The target was a thiamine-binding protein domain-containing protein.

Target sequence: MCPVEKVAACELSFLPIQSDSYGDDVRRVISLIEESGLEYTVGEMSTLVRGNSGSVFALLNRIYDSLDETCSFEMVVKISNLCGCKLKR

Starting antibody Fv, with VH and VL each numbered sequentially: VH: EVQLLESGGGLVQPGGSLRLSCAASGFTSNRPRMSWVRQAPGKGLEWVSSIILVPGLAYYADSVKGRFTISRDNSKNTLYLQMNSLRAEDTAVYYCARTVPDPEEPGNVSIVWGQGTTVTVSS VL: QAVLTQPASLSASPGASASLTCTLRSGISVRIHFIYWYQQKPGSPPQYLLRYYTDSDKQQGSGVPSRFSGSKDASANAGILLISGLQSEDEADYYCMITHRTDGVFGGGTKLTVL

The two are predicted to dock like this:
């Protein structure tokens, strides 16, 4: 357990289901990730996001809330604290 | 501290072209959202365009689609706006704005604005 | 129908509080948007104040006094900028902004006068 700051690593796959606007839905998710300010890397099958654990969970909540308005989707999320601990001095 | 400086404004005839630049100094992240926002004389703010580094997505207001192109040169830490087929209604001060890491709140971003450059489109 | 509506002007006394509203168009829910706030003084560029999503998911701009705060009024479908302890230097234009889908959208701005 990290003593001062908790960091989470997250792998997110956002999968719109039967969407007429698949590209727009994905672009919106990427826009939300960028708006979060968290470090991220977009891969072919998923996006890696890393940062303060509270911020990572807040981002996941914002994605769900925002896309739930207009889109049927699945989110596949892996979350780890193994690579993300930082010690503050 | 990140500072932004716009340049390239001036007087141009309708139908003409102009390229704006926004140079950033200080530490910046590799993945900022960068935007152009304009303000016509005596009017409010109007979003023009944004670009996200990865996957290089660019977004445009309907009023400028097809005429303006946003781009960047990461090696020079510079944002551009190529404006073609200019119209009188494009007359405005053009600001660049950029997300930056918040030094006081890790995992969050703040926003900085440039000083603006004036574009006047007139016969 | 504007996406964001702000009153054109608001006056308040020094030391009092001002509550600036930013109302979203019907069909666009305030609940799921960050509400960004910017201050602009005559002849100057806008400056970022803060953004608000929830009490646990918000951000204050660097150097922005804590007397500036954000909130939402869900029943009015509005974002709110509260400025307490008003000072003469708070006299300015105030703009709200959201990202609607992928587009930035600004309100028309409120001119705050401190009398």
């Amino acid at each position: 357990m990290c003593p001062v700051e908790k960091v989470a690593a997250c792998e997110l796959s956002f999968l719109p289901i039967q969407s007429d606007s698949y590209g727009d839905d994905v672009r919106r998710v990427i826009s939300l990730i960028e708006e979060s300010g968290l470090e991220y890397t977009v891969g072919e099958m998923s996006t890696l996001v890393r940062g303060n654990s509270g911020s990572v969970f807040a981002l996941l909540n914002r994605i769900y809330d925002s896309l739930d308005e207009t889109c049927s989707f699945e989110m596949v999320v892996k979350i780890s604290n193994l690579c993300g601990c930082k010690l503050k001095r | 501290e990140v500072q932004l400086l716009e340049s390239g404004g001036g007087l141009v005839q309708p139908g003409g072209s102009l390229r704006l630049s926004c140079a950033a100094s200080g530490f910046t992240s590799n993945r900022p959202r960068m935007s152009w926002v304009r303000q016509a004389p005596g009017k409010g703010l109007e979003w023009v365009s944004s670009i996200i580094l990865v996957p290089g997505l660019a977004y445009y207001a309907d009023s400028v689609k097809g005429r303006f192109t946003i781009s960047r040169d990461n090696s020079k830490n510079t944002l551009y706006l190529q404006m073609n087929s200019l119209r009188a209604e494009d007359t405005a001060v053009y600001y660049c704005a950029r997300t930056v890491p918040d030094p006081e709140e890790p995992g969050n971003v703040s926003i900085v604005w440039g000083q603006g450059t004036t574009v006047t489109v007139s016969s | 129908q504007a996406v964001l509506t702000q009153p054109a002007s608001l006056s308040a006394s020094p030391g009092a509080s001002a509550s600036l509203t930013c109302t979203l168009r019907s069909g666009i829910s305030v609940r799921i948007h960050f509400i960004y706030w910017y201050q602009q003084k005559p002849g100057s560029p806008p400056q970022y104040l803060l953004r608000y999503y929830t009490d646990s998911d918000k951000q204050q701009g660097s150097g922005v006094p804590s007397r500036f705060s954000g909130s939402k009024d869900a029943s009015a479908n509005a974002g709110i900028l509260l400025i307490s302890g008003l000072q003469s230097e708070d006299e300015a234009d105030y703009y709200c902004m959201i990202t609607h889908r992928t587009d930035g959208v600004f309100g028309g701005g409120t001119k705050l006068t401190v009398l």

All structures and binding outcomes below were predicted from modeled complexes rather than measured.

## Trial 1: VH 58 and VL 99

Once VH Ala58Thr and VL Thr99Ile were introduced, the antibody was predicted to bind far more tightly. The starting design could not be placed reliably on the target, whereas this variant could. VL Ile99 lay against target Glu35, and the VH Thr58 backbone hydrogen-bonded to target Arg27. Isoleucine may have covered the glutamate's aliphatic stem better, although neither mutation was tested alone. The variant became the current lead.

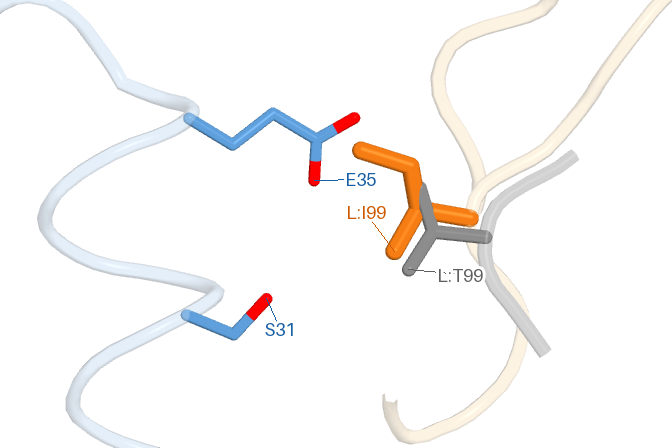
VL Thr99Ile is shown near target Ser31 and Glu35, with the old side chain gray, the new one orange and target residues blue. In every panel, a dashed line is a polar contact in that particular model; the discussion ignores those that don't recur across predictions.

## Trial 2: VH 31 and 107, VL 102

With VH Arg31Met, VH Gly107Leu and VL Thr102Asp, predicted affinity appeared far lower than the current lead's. VH Arg31 had contacted target Gly37 and Tyr40, VH Gly107 had grazed target Gly37, and VL Thr102 had rested against target Arg28. No reliable complex emerged, perhaps partly because leucine crowded CDR-H3, and the mutations were dropped.

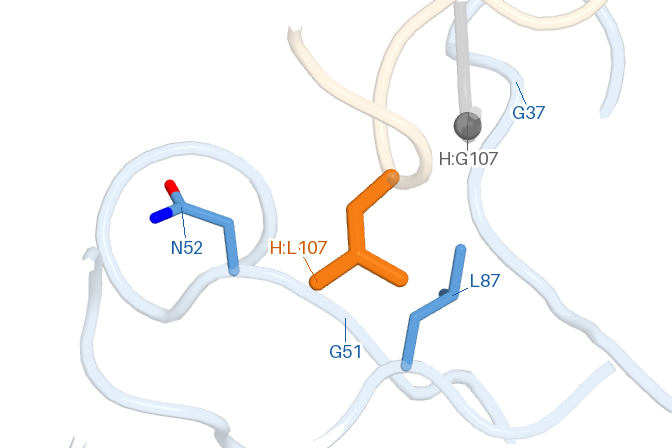
VH Gly107Leu is shown with target Gly37, Gly51, Asn52 and Leu87.

## Trial 3: VH 32 and VL 53

Applied to the current lead, VH Pro32Gly and VL Tyr53Arg favored predicted binding, and both were kept. Local contacts did not explain why: VH 32 still only brushed target Glu34, and VL Arg53 retained tyrosine's packing against target Arg62 while bringing like charges together. Elsewhere, VH Pro55 reached target Val42 and VH Gly107 formed a backbone hydrogen bond with target Gly37, though VL Ile32 left target Asp65. Removing the rigid proline may have let the loops resettle.

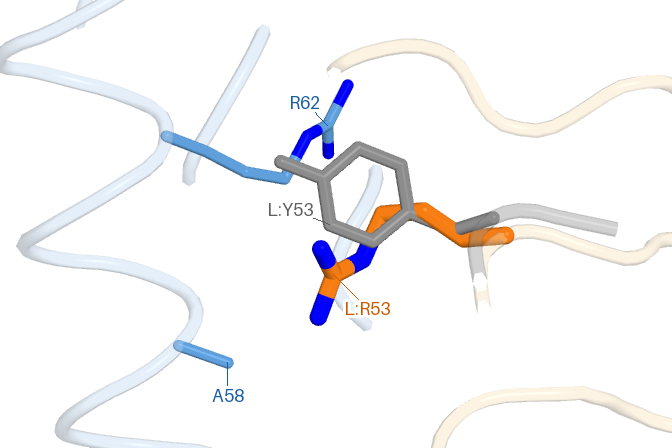
VL Tyr53Arg is shown beside target Ala58 and Arg62.

## Trial 4: VH 33 and 109

VH Arg33His with VH Val109Ser was expected to impair binding severely. VH Arg33 had hydrogen-bonded to target Ser31 and formed a salt bridge with target Glu34, whereas VH Val109 had scarcely reached the target. The shorter, mostly neutral histidine probably could not replace arginine, though its effect was not isolated. The variant lacked a dependable binding mode and was rejected.

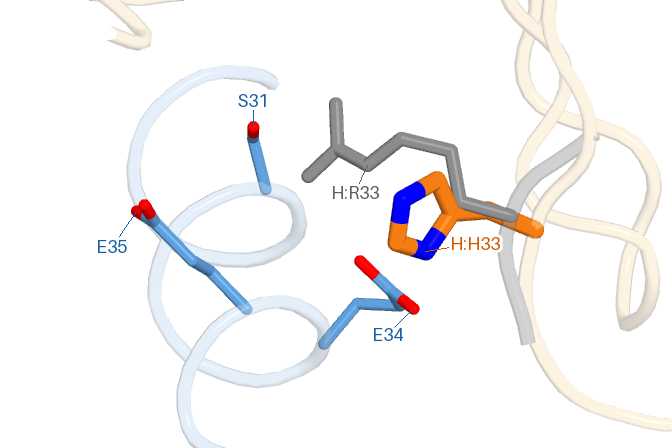
VH Arg33His is overlaid on the earlier pose, near target Ser31, Glu34 and Glu35.

## Trial 5: VH 31 and VL 104

For VH Arg31Gly with VL Gly104Asp, computed affinity went down. VH 31 lost its packing against target Tyr40, VH Gly107 lost its bond to target Gly37, and VL 104 made no lasting contact in either form. Consecutive glycines at VH 31 and 32 may have made CDR-H1 too flexible. The current lead stood.

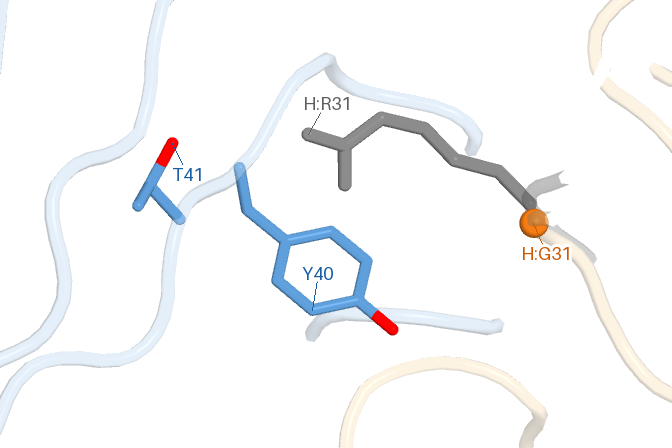
VH Arg31Gly is shown with target Tyr40 and Thr41.

## Trial 6: VH 55 and 99, VL 51

In the case of VH Pro55Ser, VH Thr99Ala and VL Arg51Leu, predicted binding suffered. All three positions disengaged, including VH 55 from target Val42. The leucine side chain could not replace the hydrogen bond from VL Arg51, a framework residue, to the target Glu35 backbone. VH Arg33 also lost its hold on target Glu34, and new bonds to that glutamate from VH Arg31 and Gly32 apparently did not compensate. None of the mutations was kept.

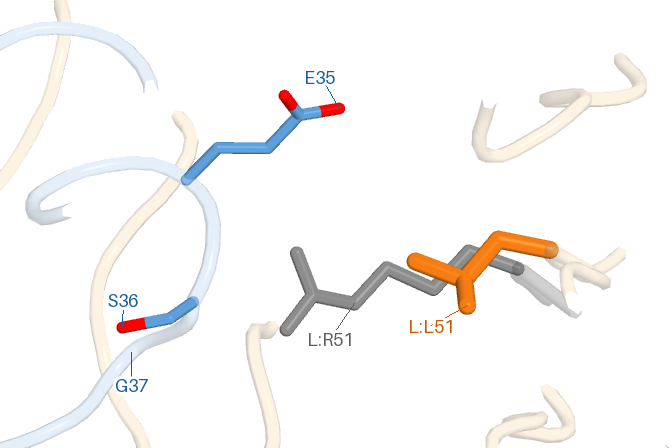
VL Arg51Leu is shown near target Glu35, Ser36 and Gly37.

## Trial 7: VH 52, VL 29 and 57

Once VH Ile52Leu, VL Ser29Arg and VL Asp57Phe were in place, the modeled antibody bound more tightly. VL Asp57 had made no stable contact, but phenylalanine lay against target Ser55 and Ala58, whose small side chains plausibly left room for a ring on that helix. VH Leu52 kept contact with target Ile30 and Glu34 but not Ser31, and VL 29 remained outside the interface. The ring was a likely but unproven source of the gain, and all three mutations were carried forward.

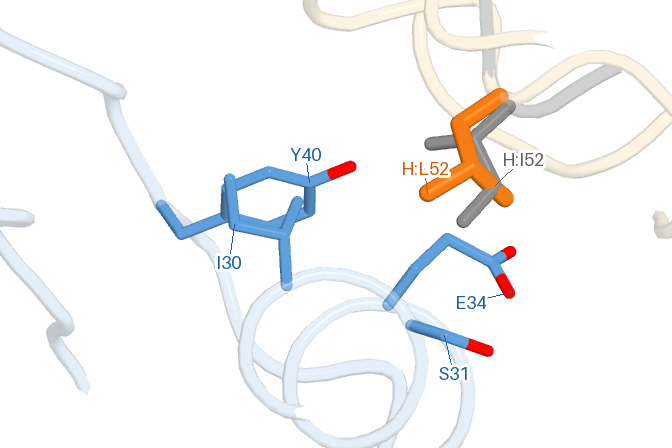
VH Ile52Leu is shown among target Ile30, Ser31, Glu34 and Tyr40.

## Trial 8: VH 107, VL 57 and 99

With VH Gly107Ser, VL Phe57Tyr and VL Ile99Thr, modeled affinity seemed lower than the current lead's. Tyrosine preserved the ring packing and added a hydrogen bond to the target Gly54 backbone. However, VH Ser107 touched target Gly37 without the backbone bond, VL Thr99 hardly reached target Glu35, and VH Arg33 lost hydrogen bonds to target Ser31 and Glu34. The losses presumably outweighed the gain, and the variant was set aside.

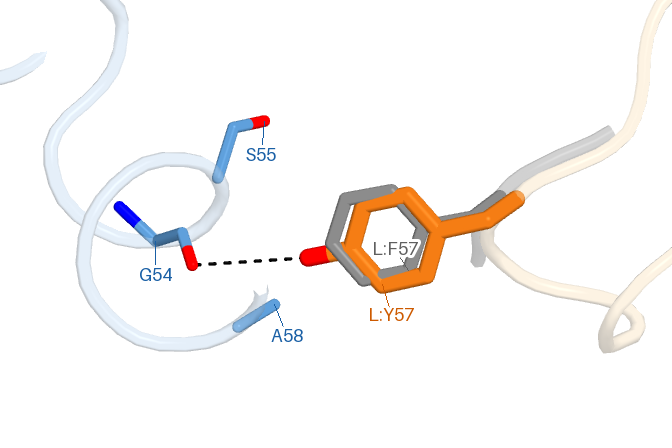
VL Phe57Tyr is shown beside target Gly54, Ser55 and Ala58.

## Trial 9: VH 57, 58 and 107

Applied to the current lead, VH Leu57Trp, Thr58Trp and Gly107Ser strongly disfavored predicted binding. VH Leu57 had fitted against target Arg27 and Ile30, while the other two positions had supplied backbone hydrogen bonds. Adjacent tryptophans may have been too bulky for this helical surface, although serine could also have contributed. The variant had no convincing placement and was discarded.

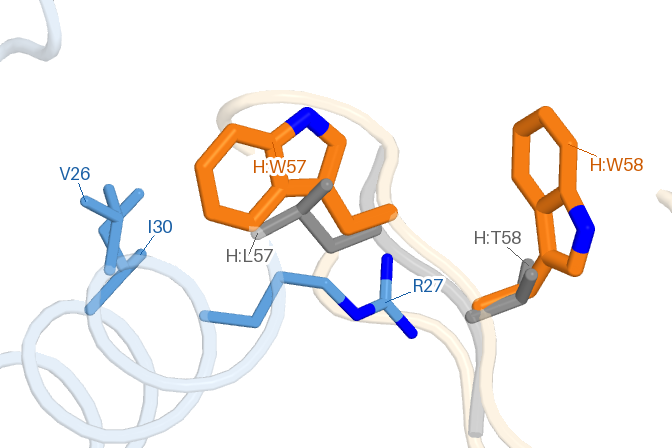
VH Leu57Trp and Thr58Trp are overlaid on the earlier pose, near target Val26, Arg27 and Ile30.

## Trial 10: VL 31 and 34

VL Arg31Lys with VL Phe34Val made little difference to predicted binding. Lysine, also positively charged, preserved the salt bridge to target Asp65. The smaller valine kept contact with target Glu35 but not Arg62, and VL Phe57 shifted from target Ser55 and Ala58 to Ser36. The current lead was retained.

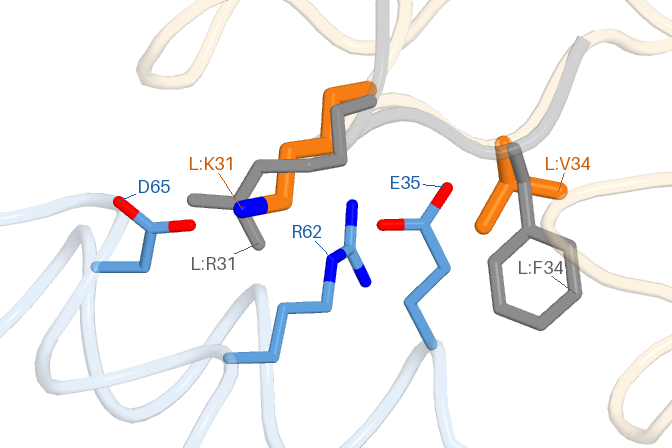
VL Phe34Val and Arg31Lys are shown with target Glu35, Arg62 and Asp65.

## Trial 11: VH 59 and VL 31

For VH Tyr59Asn with VL Arg31Tyr, computed affinity stayed roughly level. VH Asn59 hydrogen-bonded to target Arg27 without the former ring packing, and VL Tyr31 gave up the salt bridge to target Asp65. New packing of VH Leu52 against target Ser31 and VL Thr102 against target Arg27 may have compensated. Neither mutation was kept.

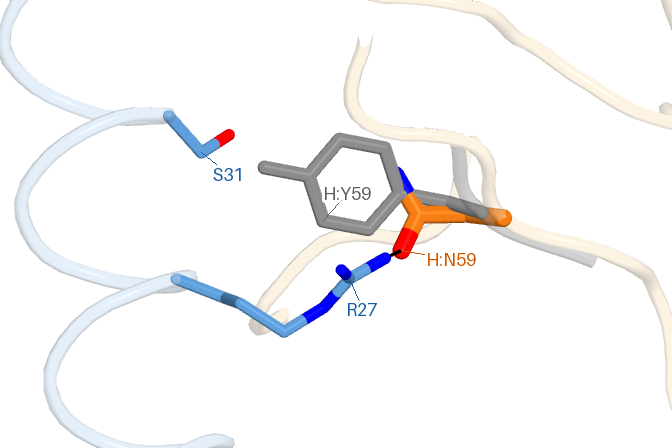
VH Tyr59Asn is shown near target Arg27 and Ser31.

## Trial 12: VH 54 and 104

As for VH Val54Ile with VH Glu104Arg, predicted binding was essentially unaffected. Isoleucine, β-branched like valine, kept the packing and backbone hydrogen bond with target Tyr40. VH 104 lost its backbone bond to target Lys88, suggesting that it was dispensable, and VH Arg31 replaced VH Gly107 in bonding to target Gly37. The current lead stayed.

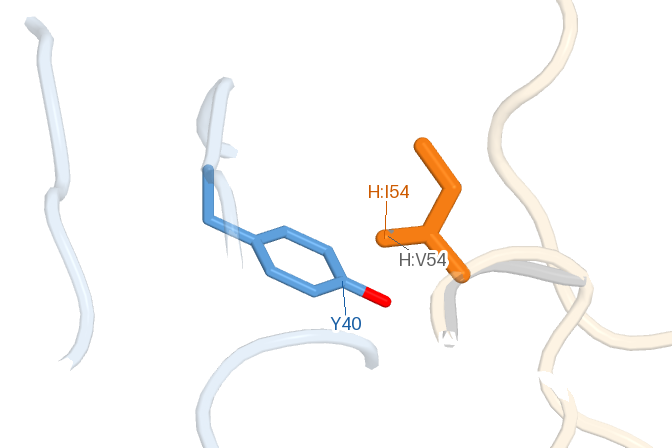
VH Val54Ile is shown beside target Tyr40.

## Trial 13: VL 32, 101 and 102

Once VL Ile32Val, Arg101His and Thr102Ala were introduced, the antibody was predicted to bind much as before. Valine kept the backbone bond to target Arg62 while its packing moved from target Ser66 to Asp65. Histidine still met target Arg28 without the like-charge pairing, alanine largely withdrew from it, and VH Thr99 gained a hydrogen bond to target Glu34. These changes may have offset one another, and the mutations were not retained.

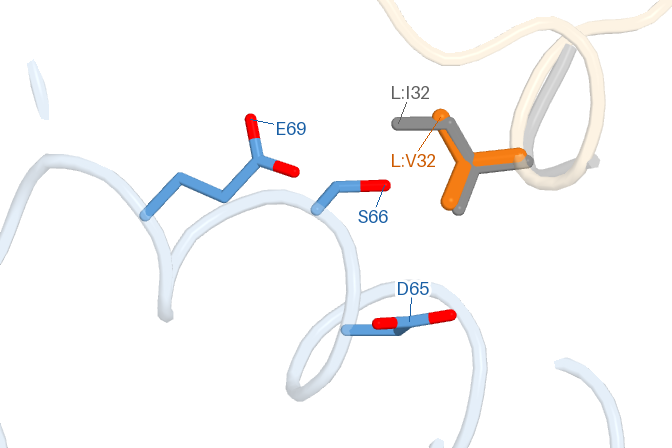
VL Ile32Val is shown with target Asp65, Ser66 and Glu69.

## Trial 14: VH 31 and VL 53

With VH Arg31Ser and VL Arg53Tyr, predicted affinity seemed about equal to that of the current lead, which was kept. Serine lost the packing against target Glu39 and Tyr40, while tyrosine contacted target Arg62 without charge repulsion. Either neither arginine was essential or the two effects canceled.

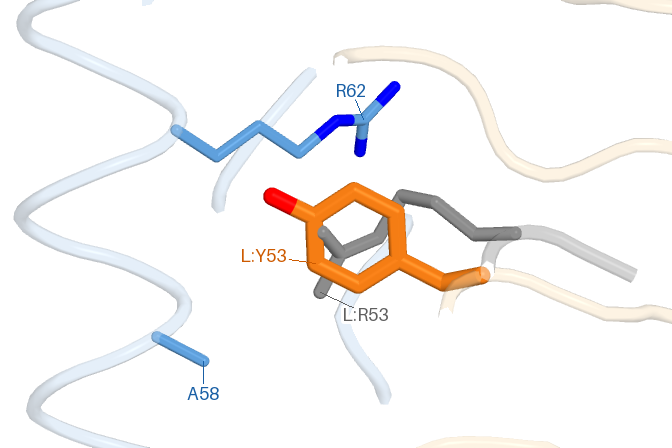
VL Arg53Tyr is shown near target Ala58 and Arg62.

## Trial 15: VH 52 and 58

VH Leu52Asn with VH Thr58Glu was expected to impair binding greatly. Leucine had covered target Ile30 and Glu34, and the threonine backbone had bonded to target Arg27. A polar amide probably suited the nonpolar target Ile30 poorly, though the glutamate's share was unknown. No trustworthy complex resulted, and the pair was rejected.

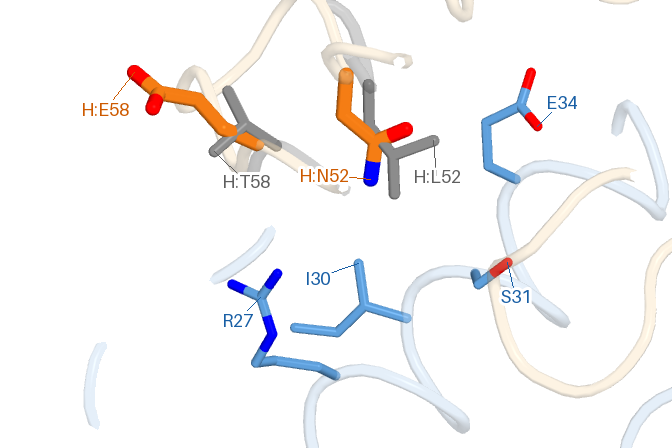
VH Leu52Asn and Thr58Glu are overlaid on the earlier pose, near target Arg27, Ile30, Ser31 and Glu34.

## The resulting design

The best design overall was the variant from trial 7: VH: EVQLLESGGGLVQPGGSLRLSCAASGFTSNRGRMSWVRQAPGKGLEWVSSILLVPGLTYYADSVKGRFTISRDNSKNTLYLQMNSLRAEDTAVYYCARTVPDPEEPGNVSIVWGQGTTVTVSS VL: QAVLTQPASLSASPGASASLTCTLRSGIRVRIHFIYWYQQKPGSPPQYLLRYRTDSFKQQGSGVPSRFSGSKDASANAGILLISGLQSEDEADYYCMIIHRTDGVFGGGTKLTVL

Predicted to bind far better than the start, it carried VH Pro32Gly, Ile52Leu and Ala58Thr, and VL Ser29Arg, Tyr53Arg, Asp57Phe and Thr99Ile.

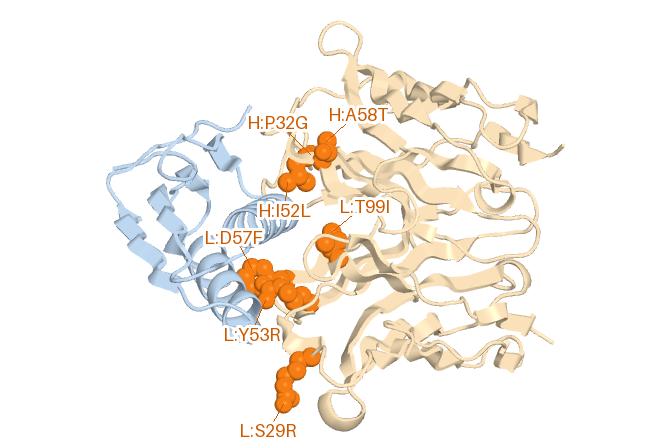
The whole final complex is shown with the target pale blue, the binder pale orange and side chains that differ from the start as orange spheres.

Because mutations always came in groups, preferences at single positions remained inferences. The predictions favored a binder centered on the target helix spanning Arg27 to Glu35. This meant arginine at VH 33 for target Ser31 and Glu34, medium-sized aliphatic residues at VH 52 and 57 for target Ile30, and VL Ile99, Tyr36 and Arg51 around target Glu35. They also favored threonine at VH 58, glycine at VH 107, a β-branched aliphatic residue at VH 54 beside VH Pro55, and an aromatic ring at VL 57.

VH 59 and 104 and VL 31, 32, 34 and 101 tolerated the substitutions tried. The predictions disfavored variants that added bulk at VH 57 and 58, replaced VH Gly107, put polar residues at VH 52 or VL 99, or removed the arginine at VH 33 or VL 51.